# Reading the mutations in a minibinder against L-rhamnose mutarotase

The target is L-rhamnose mutarotase from Clostridia, an enzyme that interconverts the anomers of L-rhamnose. The site is a helical stretch in the latter half of the chain, together with the loop that follows it.

Target sequence: MEKYTWRAVIKEGMKEEYIRRHDAIWPEMVEVLKEAGVCNYTIWCDGNDLFGYYECEKGLVHALKVQAESEVVARWDISMEPIMTMFQEKPEQVFFLE

Starting 85-residue minibinder: GNGNEKRKVRLYVFRIIKEKGVKPLSVPRMLSDEEKDELMEKLKRELKGVIRLTPMSTDVELTEEEVEELEEEAEELYEEYLAEQ

Predicted starting complex, target first:
């Protein structure tokens, strides 16, 4: 199953708000992620550093296209701009054990 | 070997958000880092009202046929997008 990882940083003072917004994630965001085939989605935080990971039941290209073409995801991303900054470069997988 | 052999390629998907609300458009392309920078500059020149242009990239395994199909689809979507602005 294909995987996707991303990195971001929480802006100064915004960690509690970041967590609160994910605790109250929009139902329409959950629906879009399901349409994209996203599963086993976890986000990890160390200090203000974020690392996200998910798996793609419908393939990675499909997952990226559905999310990129979604107005819901775009609204979510805009709403999160005051809270966090996404890194453009993504982590590379350096180990895998099945 | 032939056109059904999969190989790892770097896929870029560009999220394009414009000033008149949220109208995202993905433009999936297989690019080198230099080609990515060139496309970024082209998009900035040709698209009106762009607030956010975000390249997302990942490595995927695709056949040559799949690469060609994605590139054709991206070109068609982009031309439609230009025609509408």
């Amino acid at each position: 199953m294909e995987k996707y990882t991303w990195r971001a940083v929480i802006k100064e003072g915004m960690k509690e708000e970041y967590i609160r917004r994910h605790d109250a994630i929009w139902p329409e965001m959950v629906e879009v992620l399901k349409e994209a085939g996203v599963c086993n989605y976890t986000i990890w935080c160390d200090g203000n550093d974020l690392f996200g990971y998910y798996e793609c039941e419908k393939g990675l290209v499909h997952a990226l296209k559905v999310q990129a073409e979604s107005e819901v995801v775009a609204r979510w991303d805009i709403s999160m701009e005051p809270i966090m900054t996404m890194f453009q470069e993504k982590p590379e997988q350096v180990f895998f054990l099945e | 070997g032939n056109g059904n052999e999969k190989r790892k390629v770097r896929l870029y998907v560009f999220r394009i958000i414009k000033e008149k609300g949220v109208k995202p458009l993905s433009v999936p392309r297989m690019l080198s880092d230099e080609e990515k920078d060139e496309l970024m500059e082209k998009l900035k020149r040709e698209l009106k009202g762009v607030i956010r242009l975000t390249p997302m990239s990942t490595d995927v395994e695709l056949t040559e046929e799949e690469v060609e199909e994605l590139e054709e689809e991206a070109e068609e979507l982009y031309e439609e997008y230009l025609a509408e602005q």

All structures and outcomes here are computed, and none has been checked by experiment. Each step mutates the binder and is compared with the baseline, the best design up to that point.

## Step 1: L62E

Binder Leu62, in strand 3, grazes target Val61. The mutation is predicted to be deleterious. The variant cannot be placed reliably on the target, perhaps because a carboxylate is a poor neighbor for valine.

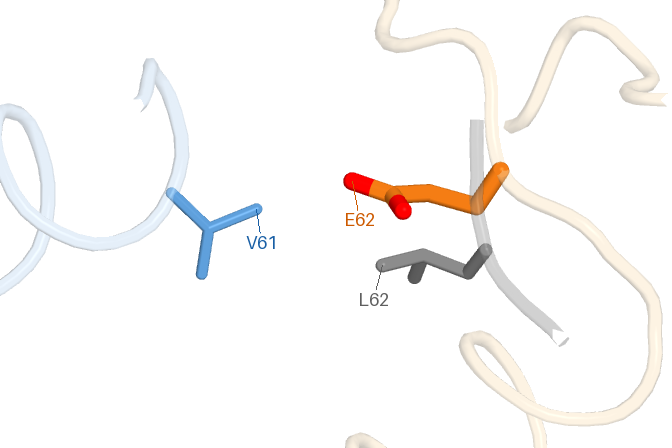
L62E near target Val61, with the old side chain gray, the new one orange and target residues blue. Here and below, any dashes link polar atoms that lie close in one sampled model; the text goes by what most predictions agree on, which may be fewer bonds.

## Step 2: P55Q

Binder Pro55, also in strand 3, has no consistent target contact. With glutamine, the design ranks far lower. Its placement is uncertain, and the contacts offer no explanation.

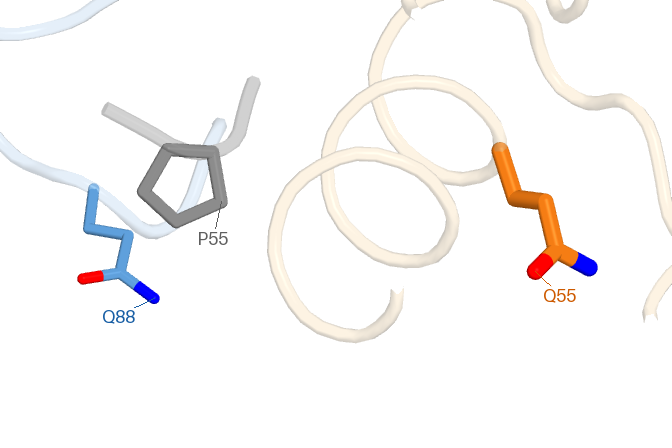
P55Q laid onto the earlier pose, near target Gln88.

## Step 3: V60Y

Val60 in the binder's strand 3 rests against target Leu60. Tyrosine is predicted to destabilize the complex. No dependable binding mode emerges, and the ring may be too bulky for this spot.

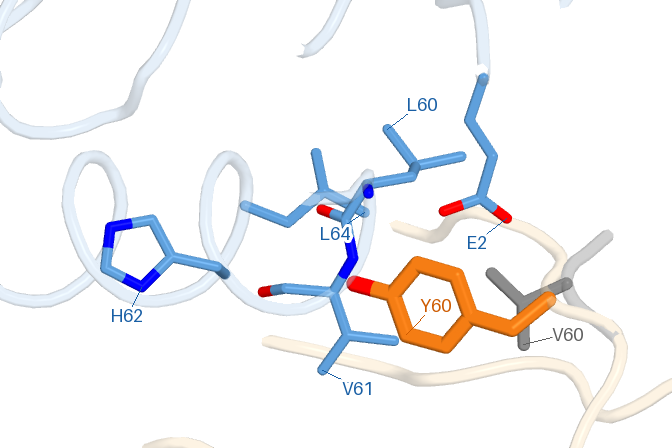
V60Y laid onto the earlier pose, near target Leu60, Val61 and Leu64.

## Step 4: R15K and V60A

Binder Arg15, in strand 1, lies against target Ala74 and forms a salt bridge with Asp77, while binder Val60 meets target Leu60. The pair ranks lower. Both side chains get shorter, but the pose is unreliable and neither can be blamed alone.

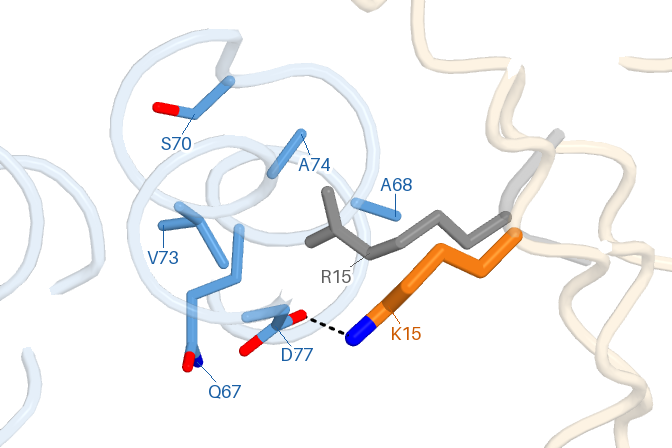
R15K with target Ala68, Ala74 and Asp77.

## Step 5: K23R and P24A

In the binder's strand 2, Lys23 pairs with target Glu71 and Pro24 leans on Glu69. The double mutation is predicted to be strongly beneficial and becomes the baseline.

Arg23 gives up the salt bridge and only skims target Ala68, while Ala24 sits against Ala68 and Glu69. Binder Arg15 gains a hydrogen bond to the Ala68 backbone, Val22 reaches target Glu69, and Arg52 replaces Ile17 against target Ile78. Removing proline may let the strand settle against the helix, though the two mutations are not tested separately.

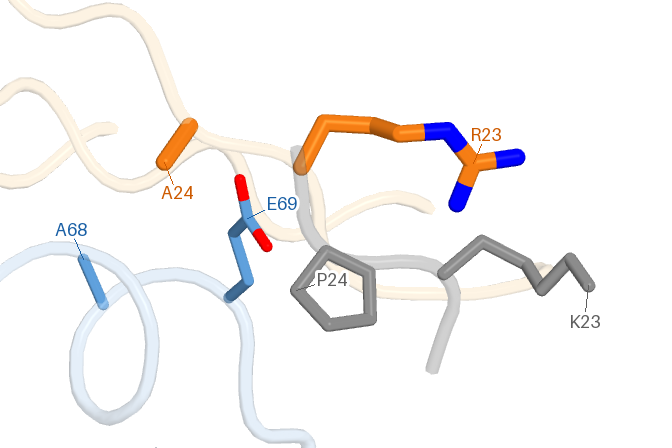
P24A and K23R near target Ala68 and Glu69, with the old binder laid onto the new pose.

## Step 6: S57I

Binder Ser57, in strand 3, brushes Gln88 and Lys90 in the target loop. Isoleucine ranks higher and is carried forward. Its contacts are just as light, and binder Arg52 loses target Ile78, so contacts do not explain the gain. Isoleucine's preference for strand geometry may help.

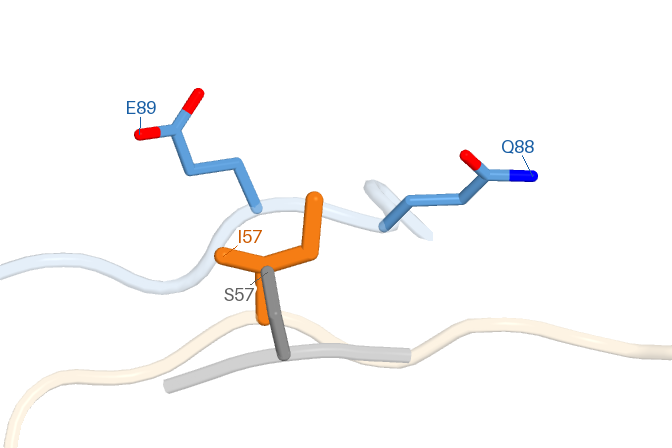
S57I beside target Gln88 and Glu89.

## Step 7: R15E

Binder Arg15 now hydrogen-bonds to the backbone of target Gln67 and Ala68, lies against Ala68, Val73 and Ala74, and pairs with Asp77. The charge reversal is predicted to be strongly deleterious. Glu15 loses those interactions and sits near Asp77, which likely repels it. A new contact between binder Val13 and target Leu64 does not compensate.

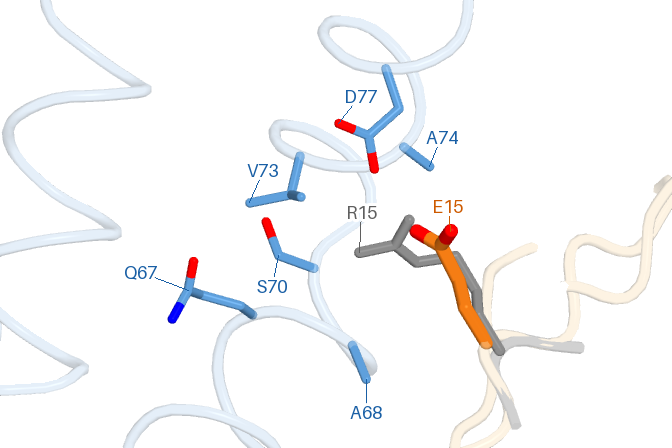
R15E with target Gln67, Ala68 and Asp77.

## Step 8: R15K

Lysine alone now replaces the binder arginine that links the target's helix backbone to Asp77. This is predicted to be neutral, and the baseline keeps Arg15. Lys15 retains the salt bridge and the Ala68 contact without the backbone hydrogen bonds, while binder Ala24 loses target Glu69. A long, positive side chain appears to be the main requirement.

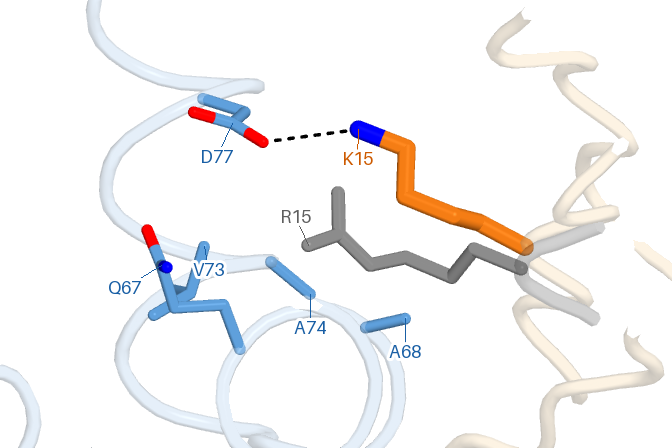
R15K with target Ala68, Ala74 and Asp77.

## Step 9: R15Y and M56R

Binder Arg15 bridges to target Asp77, and Met56 in strand 3 covers target Leu64. This combination ranks far lower.

Tyr15 hydrogen-bonds to Asp77 and lies along Ala74 and Ile78, while Arg56 takes over the salt bridge. The binder shifts, gaining contacts such as Lys6 with target Glu2 but losing those of Val22 with Glu69, Ala24 with Ala68 and Val60 with target Leu60. Supplying the charge from another position seems unable to preserve the fit.

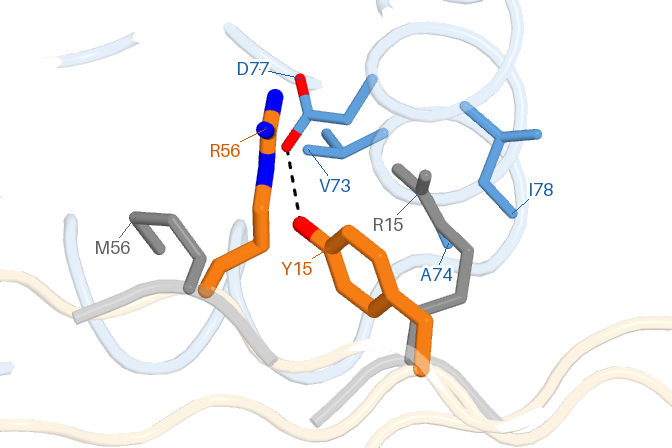
R15Y and M56R near target Ala74, Asp77 and Ile78, with the old binder laid onto the new pose.

## Step 10: R15L

Leucine replaces binder Arg15, the partner of target Asp77 and the nearby backbone. A large destabilization of the complex is predicted. The model finds no convincing placement, plausibly because leucine offers neither charge nor side-chain hydrogen bonds.

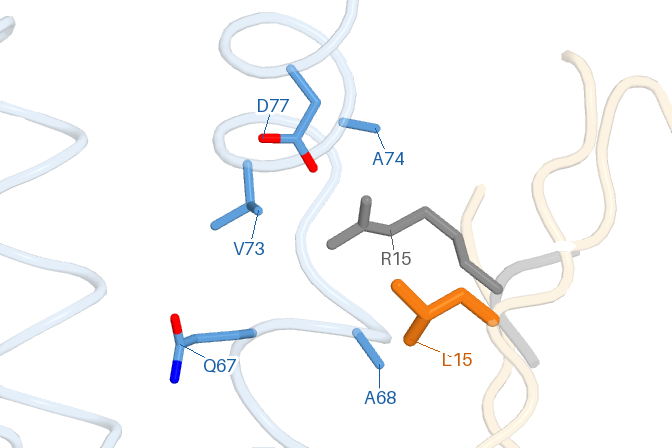
R15L with target Ala68, Ala74 and Asp77.

## Step 11: M56Q and I57P

Binder Met56 contacts target Leu64, and Ile57 lightly meets Gln88 and Lys90. Together the mutations are predicted to be highly deleterious.

Gln56 leaves Leu64 for Phe87, Gln88 and Lys90, hydrogen-bonding to the Phe87 backbone. Pro57 keeps the light loop contacts, and binder Thr58 picks up target Leu60 and Leu64. The cost could come from losing methionine's nonpolar contact, from proline disrupting the strand, or both.

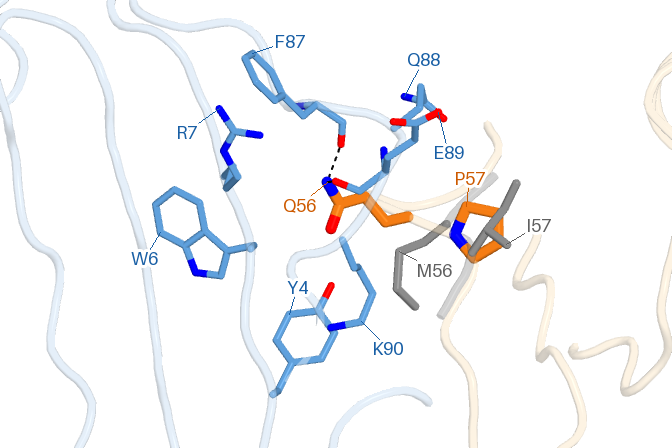
M56Q and I57P near target Phe87, Gln88 and Lys90.

## Step 12: P55Q

Binder Pro55 still lacks a steady target partner in the current baseline. Once more, glutamine ranks much lower. The pose is again unresolved, and the repeat suggests that proline matters for the binder's own backbone shape.

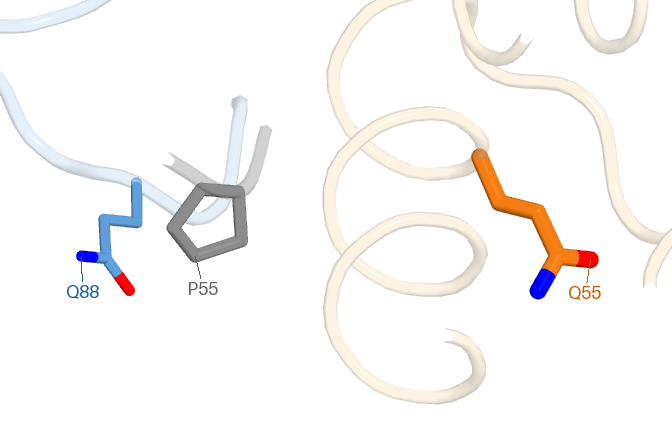
P55Q laid onto the earlier pose, beside target Gln88.

## Step 13: R15N and S26A

Binder Arg15 engages target Asp77 and the helix backbone, while Ser26 in strand 2 grazes target Lys65. The pair is predicted to destabilize the complex. Asn15 keeps a hydrogen bond to the Ala68 backbone, Ala26 has no steady contact, and binder Ala24 loses target Glu69. The missing salt bridge is a likely cause, but S26A may contribute.

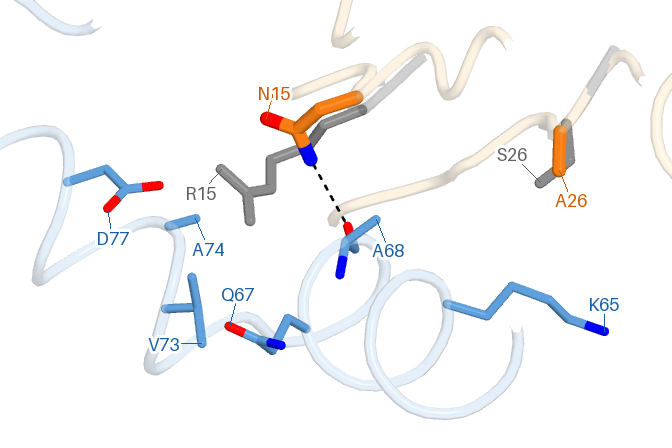
R15N and S26A with target Lys65, Ala68 and Asp77.

## Step 14: A24I

Binder Ala24 nestles against target Ala68 and Glu69. Isoleucine drops the design far down the ranking. No reliable pose remains, suggesting too little room for a branched side chain.

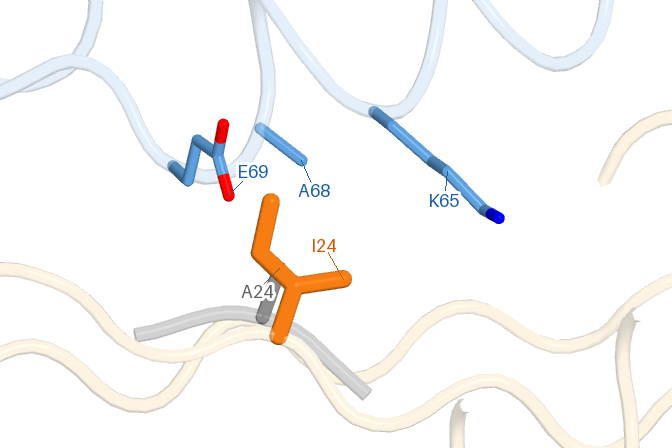
A24I laid onto the earlier pose, near target Lys65, Ala68 and Glu69.

## Step 15: S26M

Binder Ser26 makes only glancing contact with target Lys65. Methionine is predicted to stabilize the complex and joins the baseline. Met26 spreads across target Val61, Leu64 and Lys65, probably covering nonpolar surface beyond serine's reach. Binder Arg52 also regains target Ile78, while Ala24 loses Glu69.

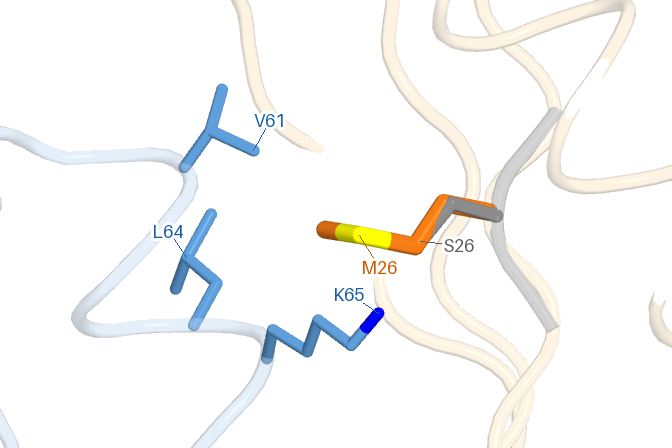
S26M with target Val61, Leu64 and Lys65.

## Step 16: L77D

Leu77, in the binder's helix 2, has no regular target contact. The predicted effect is neutral, so leucine stays. The new aspartate only brushes target Lys65, apparently too loosely for the opposite charges to help.

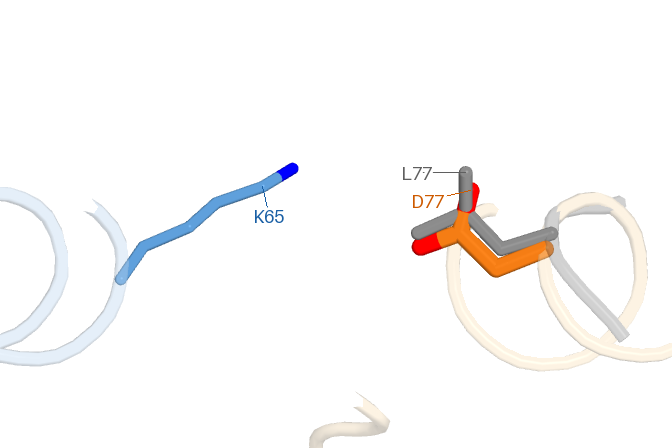
L77D near target Lys65.

## Step 17: V13T

Binder Val13, in strand 1, lightly contacts target Leu64 and Ala68. Threonine is predicted to be very deleterious.

Thr13 keeps only a faint contact with Ala68. Binder Met56 loses target Leu64, Thr58 moves from Lys90 to Leu64, and Val60 gains target Val61. Threonine has nearly valine's shape, so its hydroxyl probably disturbs a nonpolar cluster.

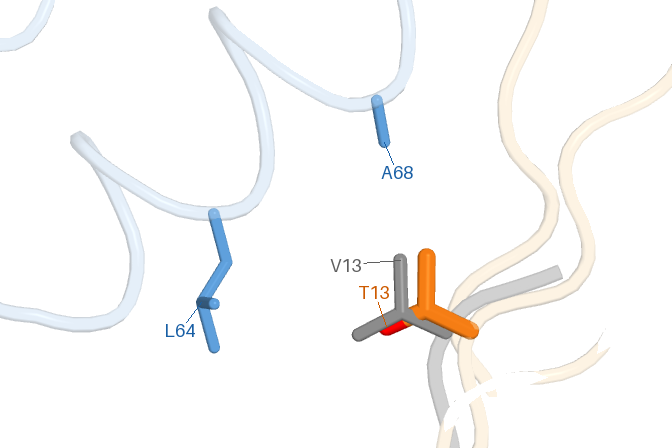
V13T with target Leu64 and Ala68.

## The resulting design

The best design carries K23R, P24A, S57I and S26M. It ranks far higher than the start, and its interface is predicted with confidence.

Final sequence: GNGNEKRKVRLYVFRIIKEKGVRALMVPRMLSDEEKDELMEKLKRELKGVIRLTPMITDVELTEEEVEELEEEAEELYEEYLAEQ

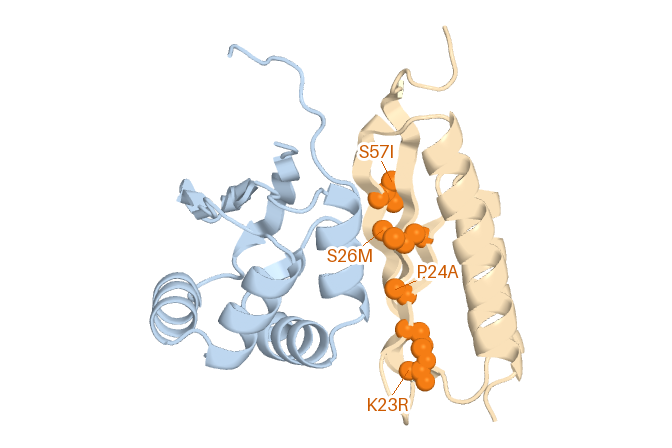
The final complex, with the target pale blue, the binder pale orange and side chains that differ from the start as orange spheres.

## What this target wants from a binder

The predictions favor a long, positive side chain at binder position 15, facing target Asp77. Arginine and lysine do about equally well, whereas glutamate and leucine fare much worse.

They also favor nonpolar cover over target Leu60, Val61, Leu64 and Ala68, supplied by binder Val13, Met26, Met56, Val60 and Leu70. Size seems to matter: position 26 benefits from methionine's reach, while position 24 suits alanine and position 60 does better with valine than tyrosine.

Along the target loop, the favored arrangement keeps binder Pro55 and Ile57. In the final model Pro55 meets Gln88, and Ile57 lies against Glu89 while making backbone-to-backbone hydrogen bonds with Gln88 and Lys90. Salt bridges surround this core, from binder Lys8, Arg10, Arg52 and Glu73 to target Glu92, Glu89, Glu81 and Lys65 respectively, though no step tests them directly.

The predictions argue against negative charge facing target Asp77, bulk at binder position 24 or 60, and polar replacements for Val13, Pro55 or Leu62, even though these last residues have little direct contact with the target.